Student: How does a small helical binder grip a site of exposed strands and loops, where backbone groups need hydrogen-bond partners and greasy side chains lie among charged ones? The target is a nuclear transport factor 2 family protein from Pseudomonadota.

Target sequence: MDKDSIRKLEDQRYAAMCAGDAQTLDKLLADTLVYTHSYGGADSKANYLDGIRAKKWQYRKIERPKENIQVHGDCAVVTGQVRIELLSDGKPKTLNSAYTNVWIKGPKGWQMVAWQSTPLPA

Starting minibinder: SPNETPDQRNKRLAKQAKKRYDKQIKKLEKELKRLQKAGEKEAAAATAAEVNMLKQMKAQVIP

Modelled complex:
């Protein structure tokens, strides 16, 4: 039901990241988004999408060894672990992170309002 | 600086994060050397593993 909907939206978000598809990300991300990277730097939705369009981050592969979805009315909390292979300003990097993100169901459907991650050892 | 763009702020924060990891790594590498000299094999192995863990976390910092 809503849990399956959030899983599908997460699949779409990660696929859009790997495709550099800012147009799909624009639909999935709330205008109030706070995207906090594992080093503590935060981006607004506009800044995050600018980074995607500029190929500041070129995501190659995203694995989700752990993913748990809790739906509480019109709020969904996703926790888990991601392994991300990307080019960051052209340099290959691998990220291993524990994360929490939050989706809110609004007039446009479910949108992600927050991302927060913590680095893990490889 | 109060005139930083979001990009400049995030680059500064990334640099600060790397510096914090470097400070922690240096401290543990000194302790590792001491433990190795003292023949403390189990403690040295644990400390070396912590150094490696911090190096892996530092390597993930992206600007």
């Amino acid at each position: 039901m809503d849990k399956d909907s959030i899983r599908k939206l997460e699949d779409q978000r990660y696929a859009a990241m790997c495709a550099g598809d800012a147009q799909t990300l624009d639909k999935l991300l709330a205008d109030t988004l706070v995207y906090t990277h594992s080093y503590g730097g935060a981006d607004s939705k506009a800044n995050y999408l600018d980074g995607i369009r500029a190929k500041k981050w070129q995501y190659r592969k995203i694995e989700r060894p752990k993913e748990n979805i809790q739906v509480h009315g019109d709020c969904a909390v996703v926790t888990g672990q991601v392994r991300i292979e990307l080019l960051s300003d052209g340099k290959p990097k691998t990220l291993n992170s524990a994360y929490t993100n939050v989706w809110i169901k609004g007039p446009k459907g479910w949108q992600m309002v927050a991302w927060q991650s913590t680095p893990l050892p490889a | 600086s109060p005139n930083e763009t979001p990009d400049q702020r995030n680059k500064r924060l990334a640099k600060q994060a790397k510096k914090r990891y470097d400070k922690q790594i240096k401290k543990l590498e000194k302790e590792l050397k001491r433990l190795q000299k003292a023949g403390e094999k189990e403690a040295a192995a644990a400390t070396a593993a912590e150094v490696n863990m911090l190096k892996q976390m530092k390597a993930q910092v992206i600007p």

Tutor: Its first helix lies against the target from Tyr39 to Asn47, while its second helix and tail reach the regions around target Leu95 and Pro121. Every structure and effect here comes from computer prediction, not measurement. Each round is compared with the parent sequence, the best design so far.

Student: Would Y21M with M57W hurt how this binder sticks?

Tutor: Yes, it's predicted to hurt badly. Binder Tyr21 only grazes target Pro119, and binder Met57 grazes Pro119, Leu120 and Pro121. The variant has no reliable placement, so either substitution could be responsible.

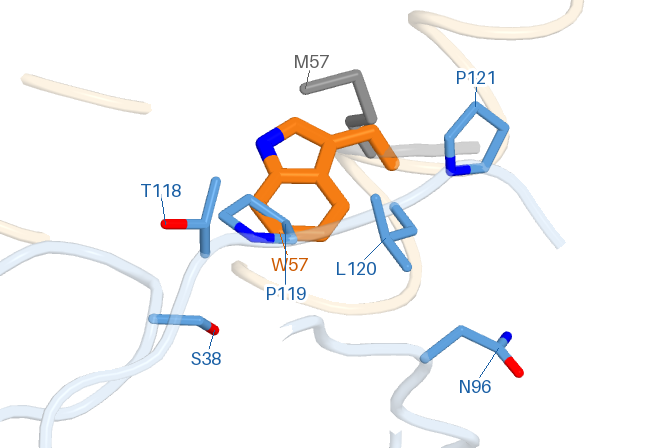
M57W overlaid on the parent complex near target Pro119, Leu120 and Pro121, with the old side chain gray, the new orange and the target blue. These views use one predicted model apiece and draw its polar contacts as dashes; the text follows the consensus of the predictions, so the two can differ.

Student: What happens to binding if we go with A46R?

Tutor: Nothing really; predicted binding is roughly unchanged. Neither alanine nor arginine at this second-helix position keeps steady contact with the target. The parent sequence stays.

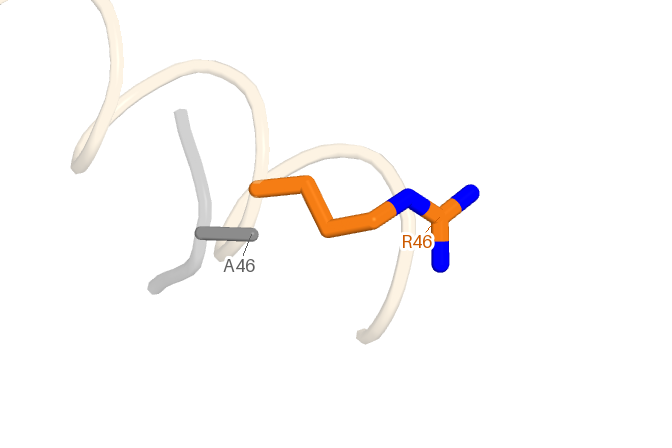
A46R, with no target residue close enough to draw.

Student: Does P6E with L13I raise, lower or preserve binding?

Tutor: It raises predicted binding, and this becomes the parent sequence. In the first helix, Glu6 keeps proline's contact with target Asn47 and adds hydrogen bonds to Ser44's side chain and backbone, despite the like charge of nearby Asp43. Ile13 extends leucine's contact with target Tyr39 to Gly40 and Gly41, where the lack of side chains may suit its branched shape. Either substitution could contribute.

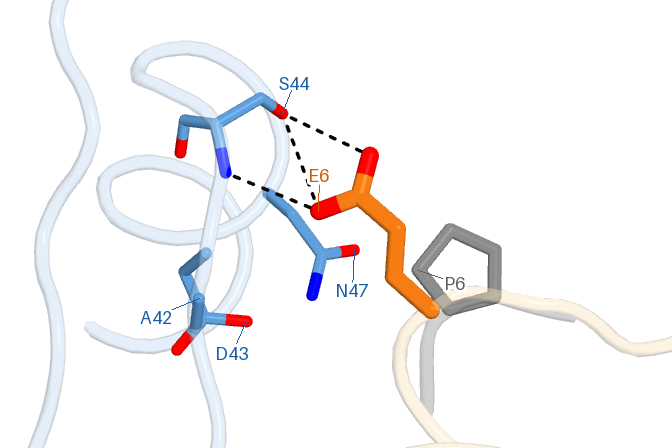
P6E beside target Asp43, Ser44 and Asn47.

Student: What do N10Y and A59E do to the strength of the complex?

Tutor: They weaken it greatly in the prediction. Binder Asn10 hydrogen-bonds to target Asp43 and the backbone of Ala42. Tyrosine keeps the Asp43 bond but loses the other, leaning toward target Lys56 and Trp57, while binder Glu6 loses its Ser44 bonds. Glu59 keeps alanine's backbone bond to target Lys93. I suspect the bulky ring, though it isn't isolated.

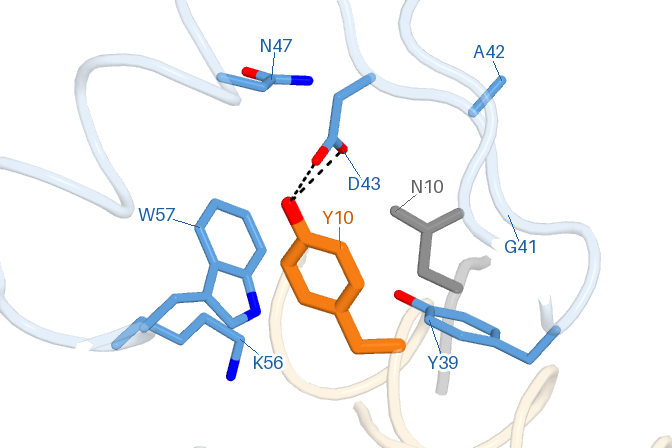
N10Y among target Ala42, Asp43, Lys56 and Trp57.

Student: Do I13S and P63Y make a better or a worse binder?

Tutor: A worse one, as modelled. Little Ser13 gives up most of isoleucine's cover over target Tyr39, Gly40 and Gly41. At the tail's end, Tyr63 keeps proline's Tyr39 contact and adds hydrogen bonds to target Asp43, Asn47 and Lys56. Those may not repay the lost nonpolar contact.

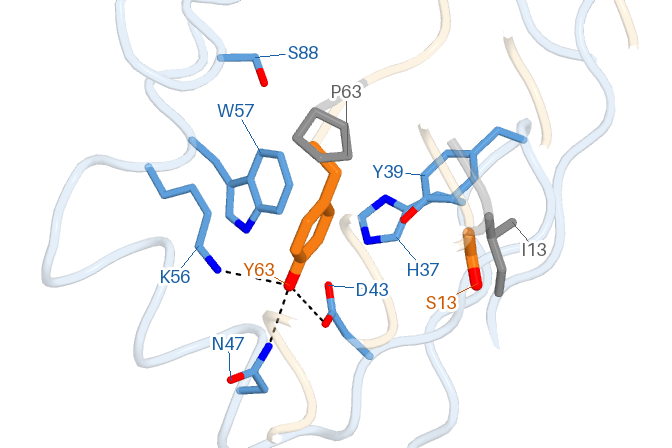
P63Y and I13S near target Tyr39, Asp43, Asn47 and Lys56.

Student: Would V61D with P63W hurt?

Tutor: Yes, it's predicted to hurt severely. Binder Val61 and Pro63 both rest on target Tyr39, and the variant finds no dependable arrangement. Burying a charge beside that ring could be costly, as could accommodating tryptophan.

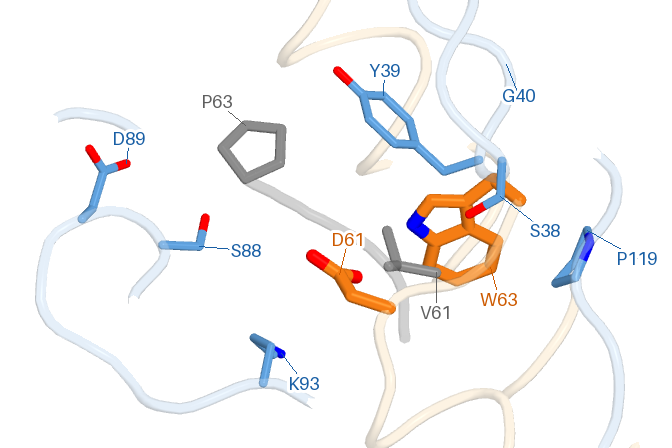
V61D and P63W overlaid on the parent complex near target Tyr39 and Lys93.

Student: What happens with V61I and I62V?

Tutor: Predicted binding is about the same, so the parent sequence stays. Ile61 still meets target Tyr39 but loses valine's backbone bond to Lys93. Shorter Val62 keeps Lys93 while losing Tyr39, Ser88 and Leu95. The contacts don't explain why these losses cost so little.

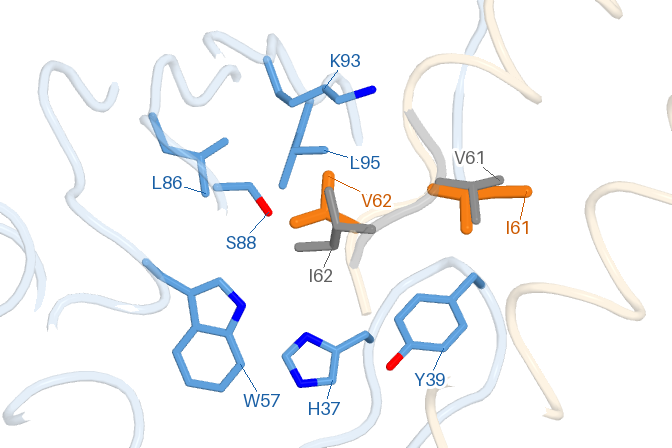
V61I and I62V near target Tyr39, Ser88, Lys93 and Leu95.

Student: Does E6D with R9K raise, lower or preserve binding?

Tutor: It lowers predicted binding, though both charges are conserved. Asp6 hydrogen-bonds to target Asn47 but loses glutamate's Ser44 bonds. Lys9 loses arginine's bond to the target's Ala42 backbone and finds no steady replacement. Reach and geometry seem to matter beyond charge.

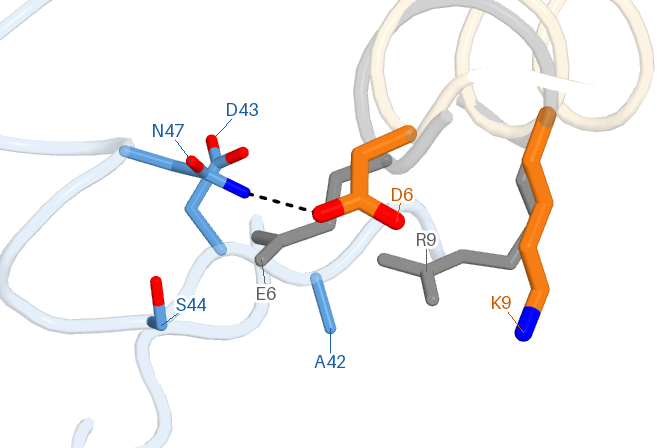
E6D and R9K beside target Ala42, Ser44 and Asn47.

Student: What do Y21L and M57W do to the complex?

Tutor: They weaken it sharply in the prediction, leaving no trustworthy structure. In the parent sequence, Met57 lies against target Pro119 and Pro121, and Tyr21 brushes Pro119. Both rounds with tryptophan here also remove Tyr21, so excess bulk and loss of that tyrosine remain equally possible causes.

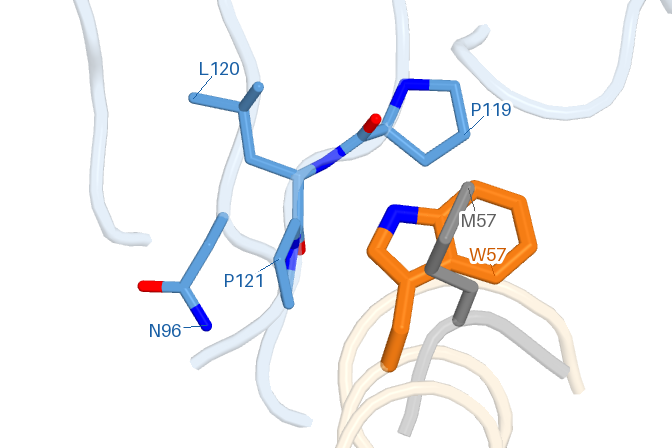
M57W overlaid on the parent complex beside target Pro119, Leu120 and Pro121.

Student: Better or worse with A14L and V61Y?

Tutor: Much worse, by prediction, with no convincing bound arrangement. Binder Ala14 and Val61 both touch target Tyr39, so enlarging them may crowd its ring.

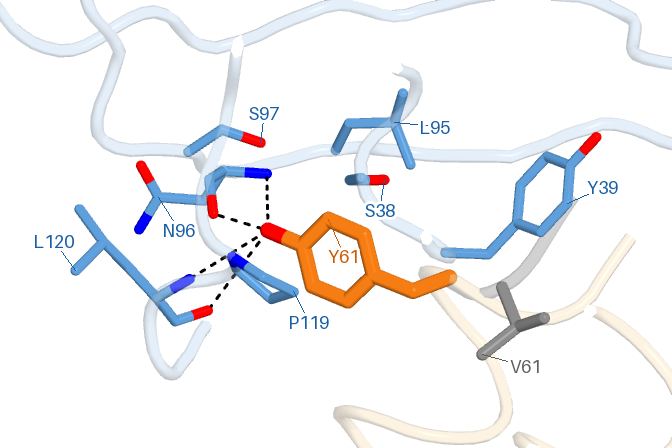
V61Y near target Tyr39, Leu95 and Asn96.

Student: Would A14V alone hurt?

Tutor: Yes, it's predicted to hurt a lot, and again the binder can't be placed reliably. This isolates position 14: alanine's methyl sits against target Tyr39, apparently without room for valine's branches.

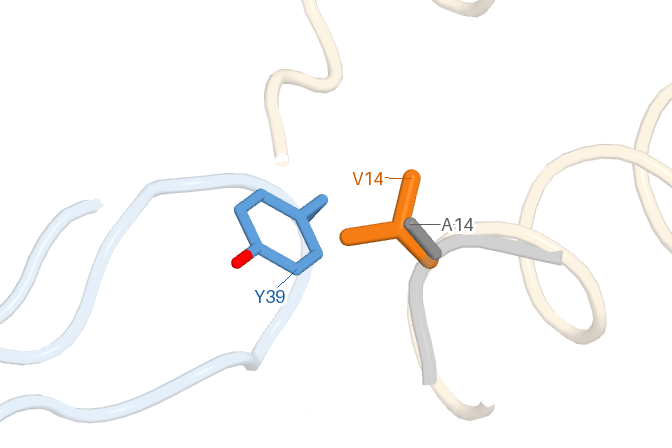
A14V overlaid on the parent complex beside target Tyr39.

Student: What happens if we go with Q16A and A59D?

Tutor: Predicted binding improves, giving a new parent sequence. First-helix position 16 has no steady target contact before or after. Near the second helix's end, Asp59 trades alanine's backbone bond to target Lys93 for a salt bridge with it. That attraction may help, but so might alanine's preference for helices.

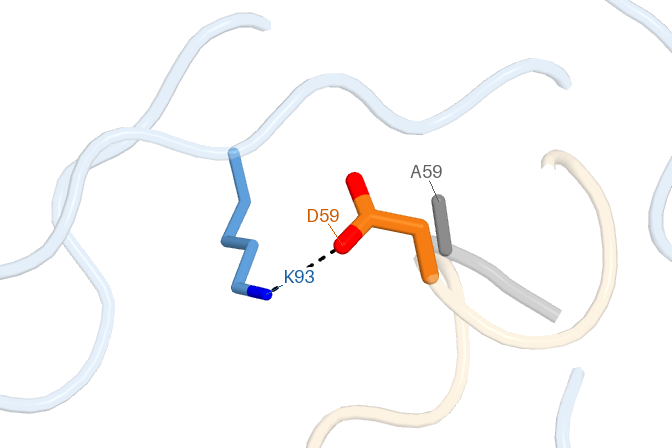
A59D beside target Lys93.

Student: Does A17S raise, lower or preserve binding?

Tutor: It preserves predicted binding. Both alanine and serine only skim target Tyr39 from the first helix, so the hydroxyl seems to matter little. We keep alanine.

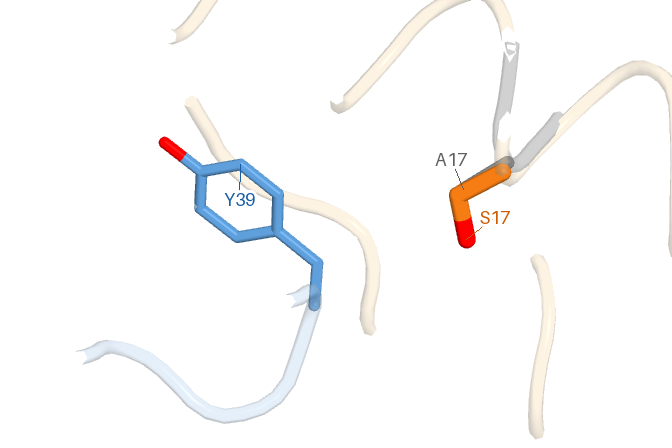
A17S near target Tyr39.

Student: What does A14K do to the strength of the complex?

Tutor: It weakens it greatly, as modelled. Lysine still touches target Tyr39, but binder Asp59 loses its salt bridge to target Lys93. As with valine, a larger residue here probably disturbs how the binder sits.

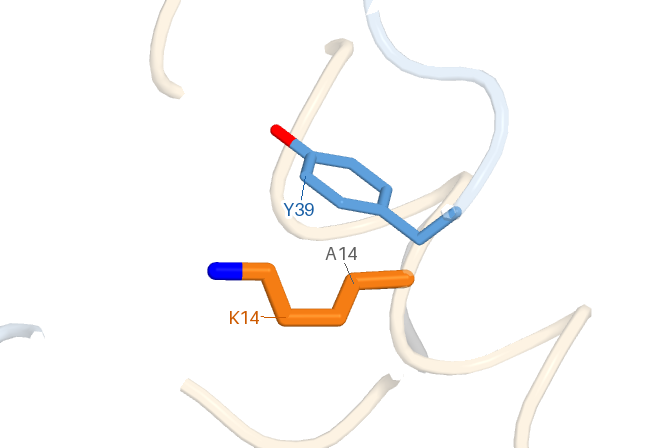
A14K against target Tyr39.

Student: Does Q60F make a better or a worse binder?

Tutor: A far worse one, by prediction. At the second helix's end, Gln60 rests on target Leu95 and hydrogen-bonds to the backbones of Asn96 and Leu120. Phenylalanine cannot make those bonds and touches Pro121 instead. Glutamine's amide probably ties the binder to both target segments.

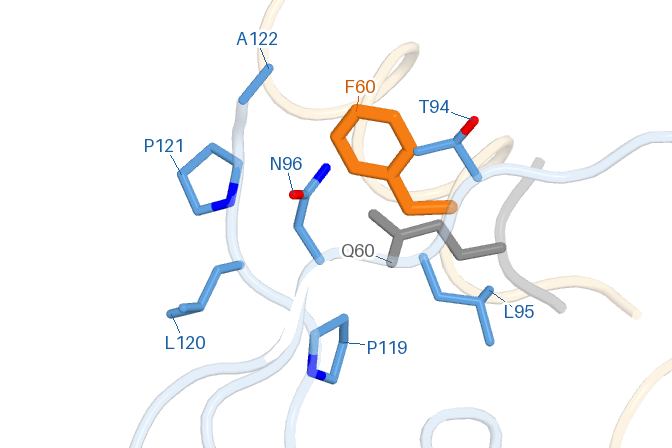
Q60F among target Leu95, Asn96, Leu120 and Pro121.

Student: Would M57F hurt?

Tutor: No, it should help, actually, and it is carried forward. Like methionine, Phe57 contacts target Pro119, Leu120 and Pro121, and binder Gln56 now touches Pro121 too. A flat, rigid ring may fit the prolines better. Asp59's salt bridge disappears, so that bridge seems dispensable.

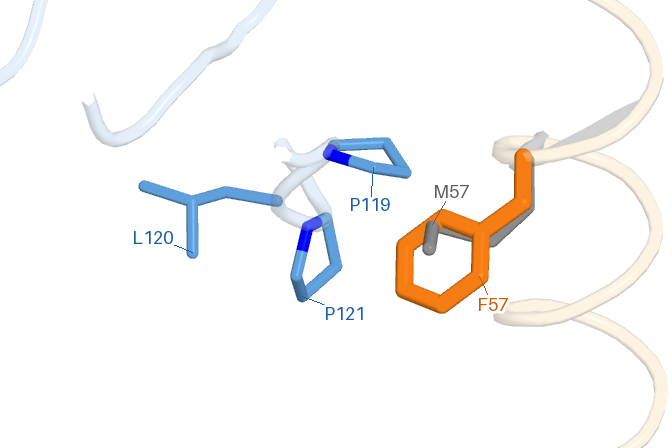
M57F against target Pro119, Leu120 and Pro121.

Student: Which design is best overall?

Tutor: The one combining P6E, L13I, Q16A, A59D and M57F. Its predicted binding is far better than the start's, with a confidently modelled interface.

Final sequence: SPNETEDQRNKRIAKAAKKRYDKQIKKLEKELKRLQKAGEKEAAAATAAEVNMLKQFKDQVIP

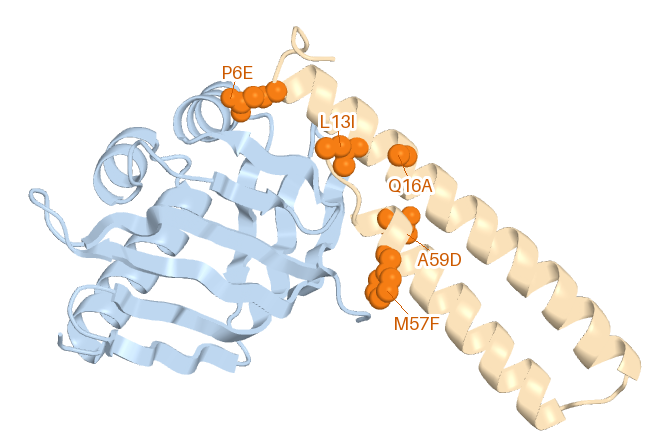
The final complex, with the target pale blue, the binder pale orange and the changed side chains as orange spheres.

Student: So what does this target want from a binder?

Tutor: The predictions favor a close nonpolar fit around target Tyr39, from binder Ile13, a small Ala14, and valine or isoleucine at 61. They favor phenylalanine at 57 against the target's prolines. They also favor well-placed hydrogen bonds, especially to exposed target backbone: binder Glu6 to Ser44, Arg9 and Asn10 to Ala42, and Gln60 to Asn96 and Leu120.

The clearest things to avoid are enlarging Ala14 and replacing Gln60's amide with a ring. Paired substitutions also cast doubt on swapping Glu6 or Arg9 for shorter relatives, tyrosine at 10, serine at 13, charge or aromatic bulk at 61, large rings at 63, and tryptophan at 57 with Tyr21 removed.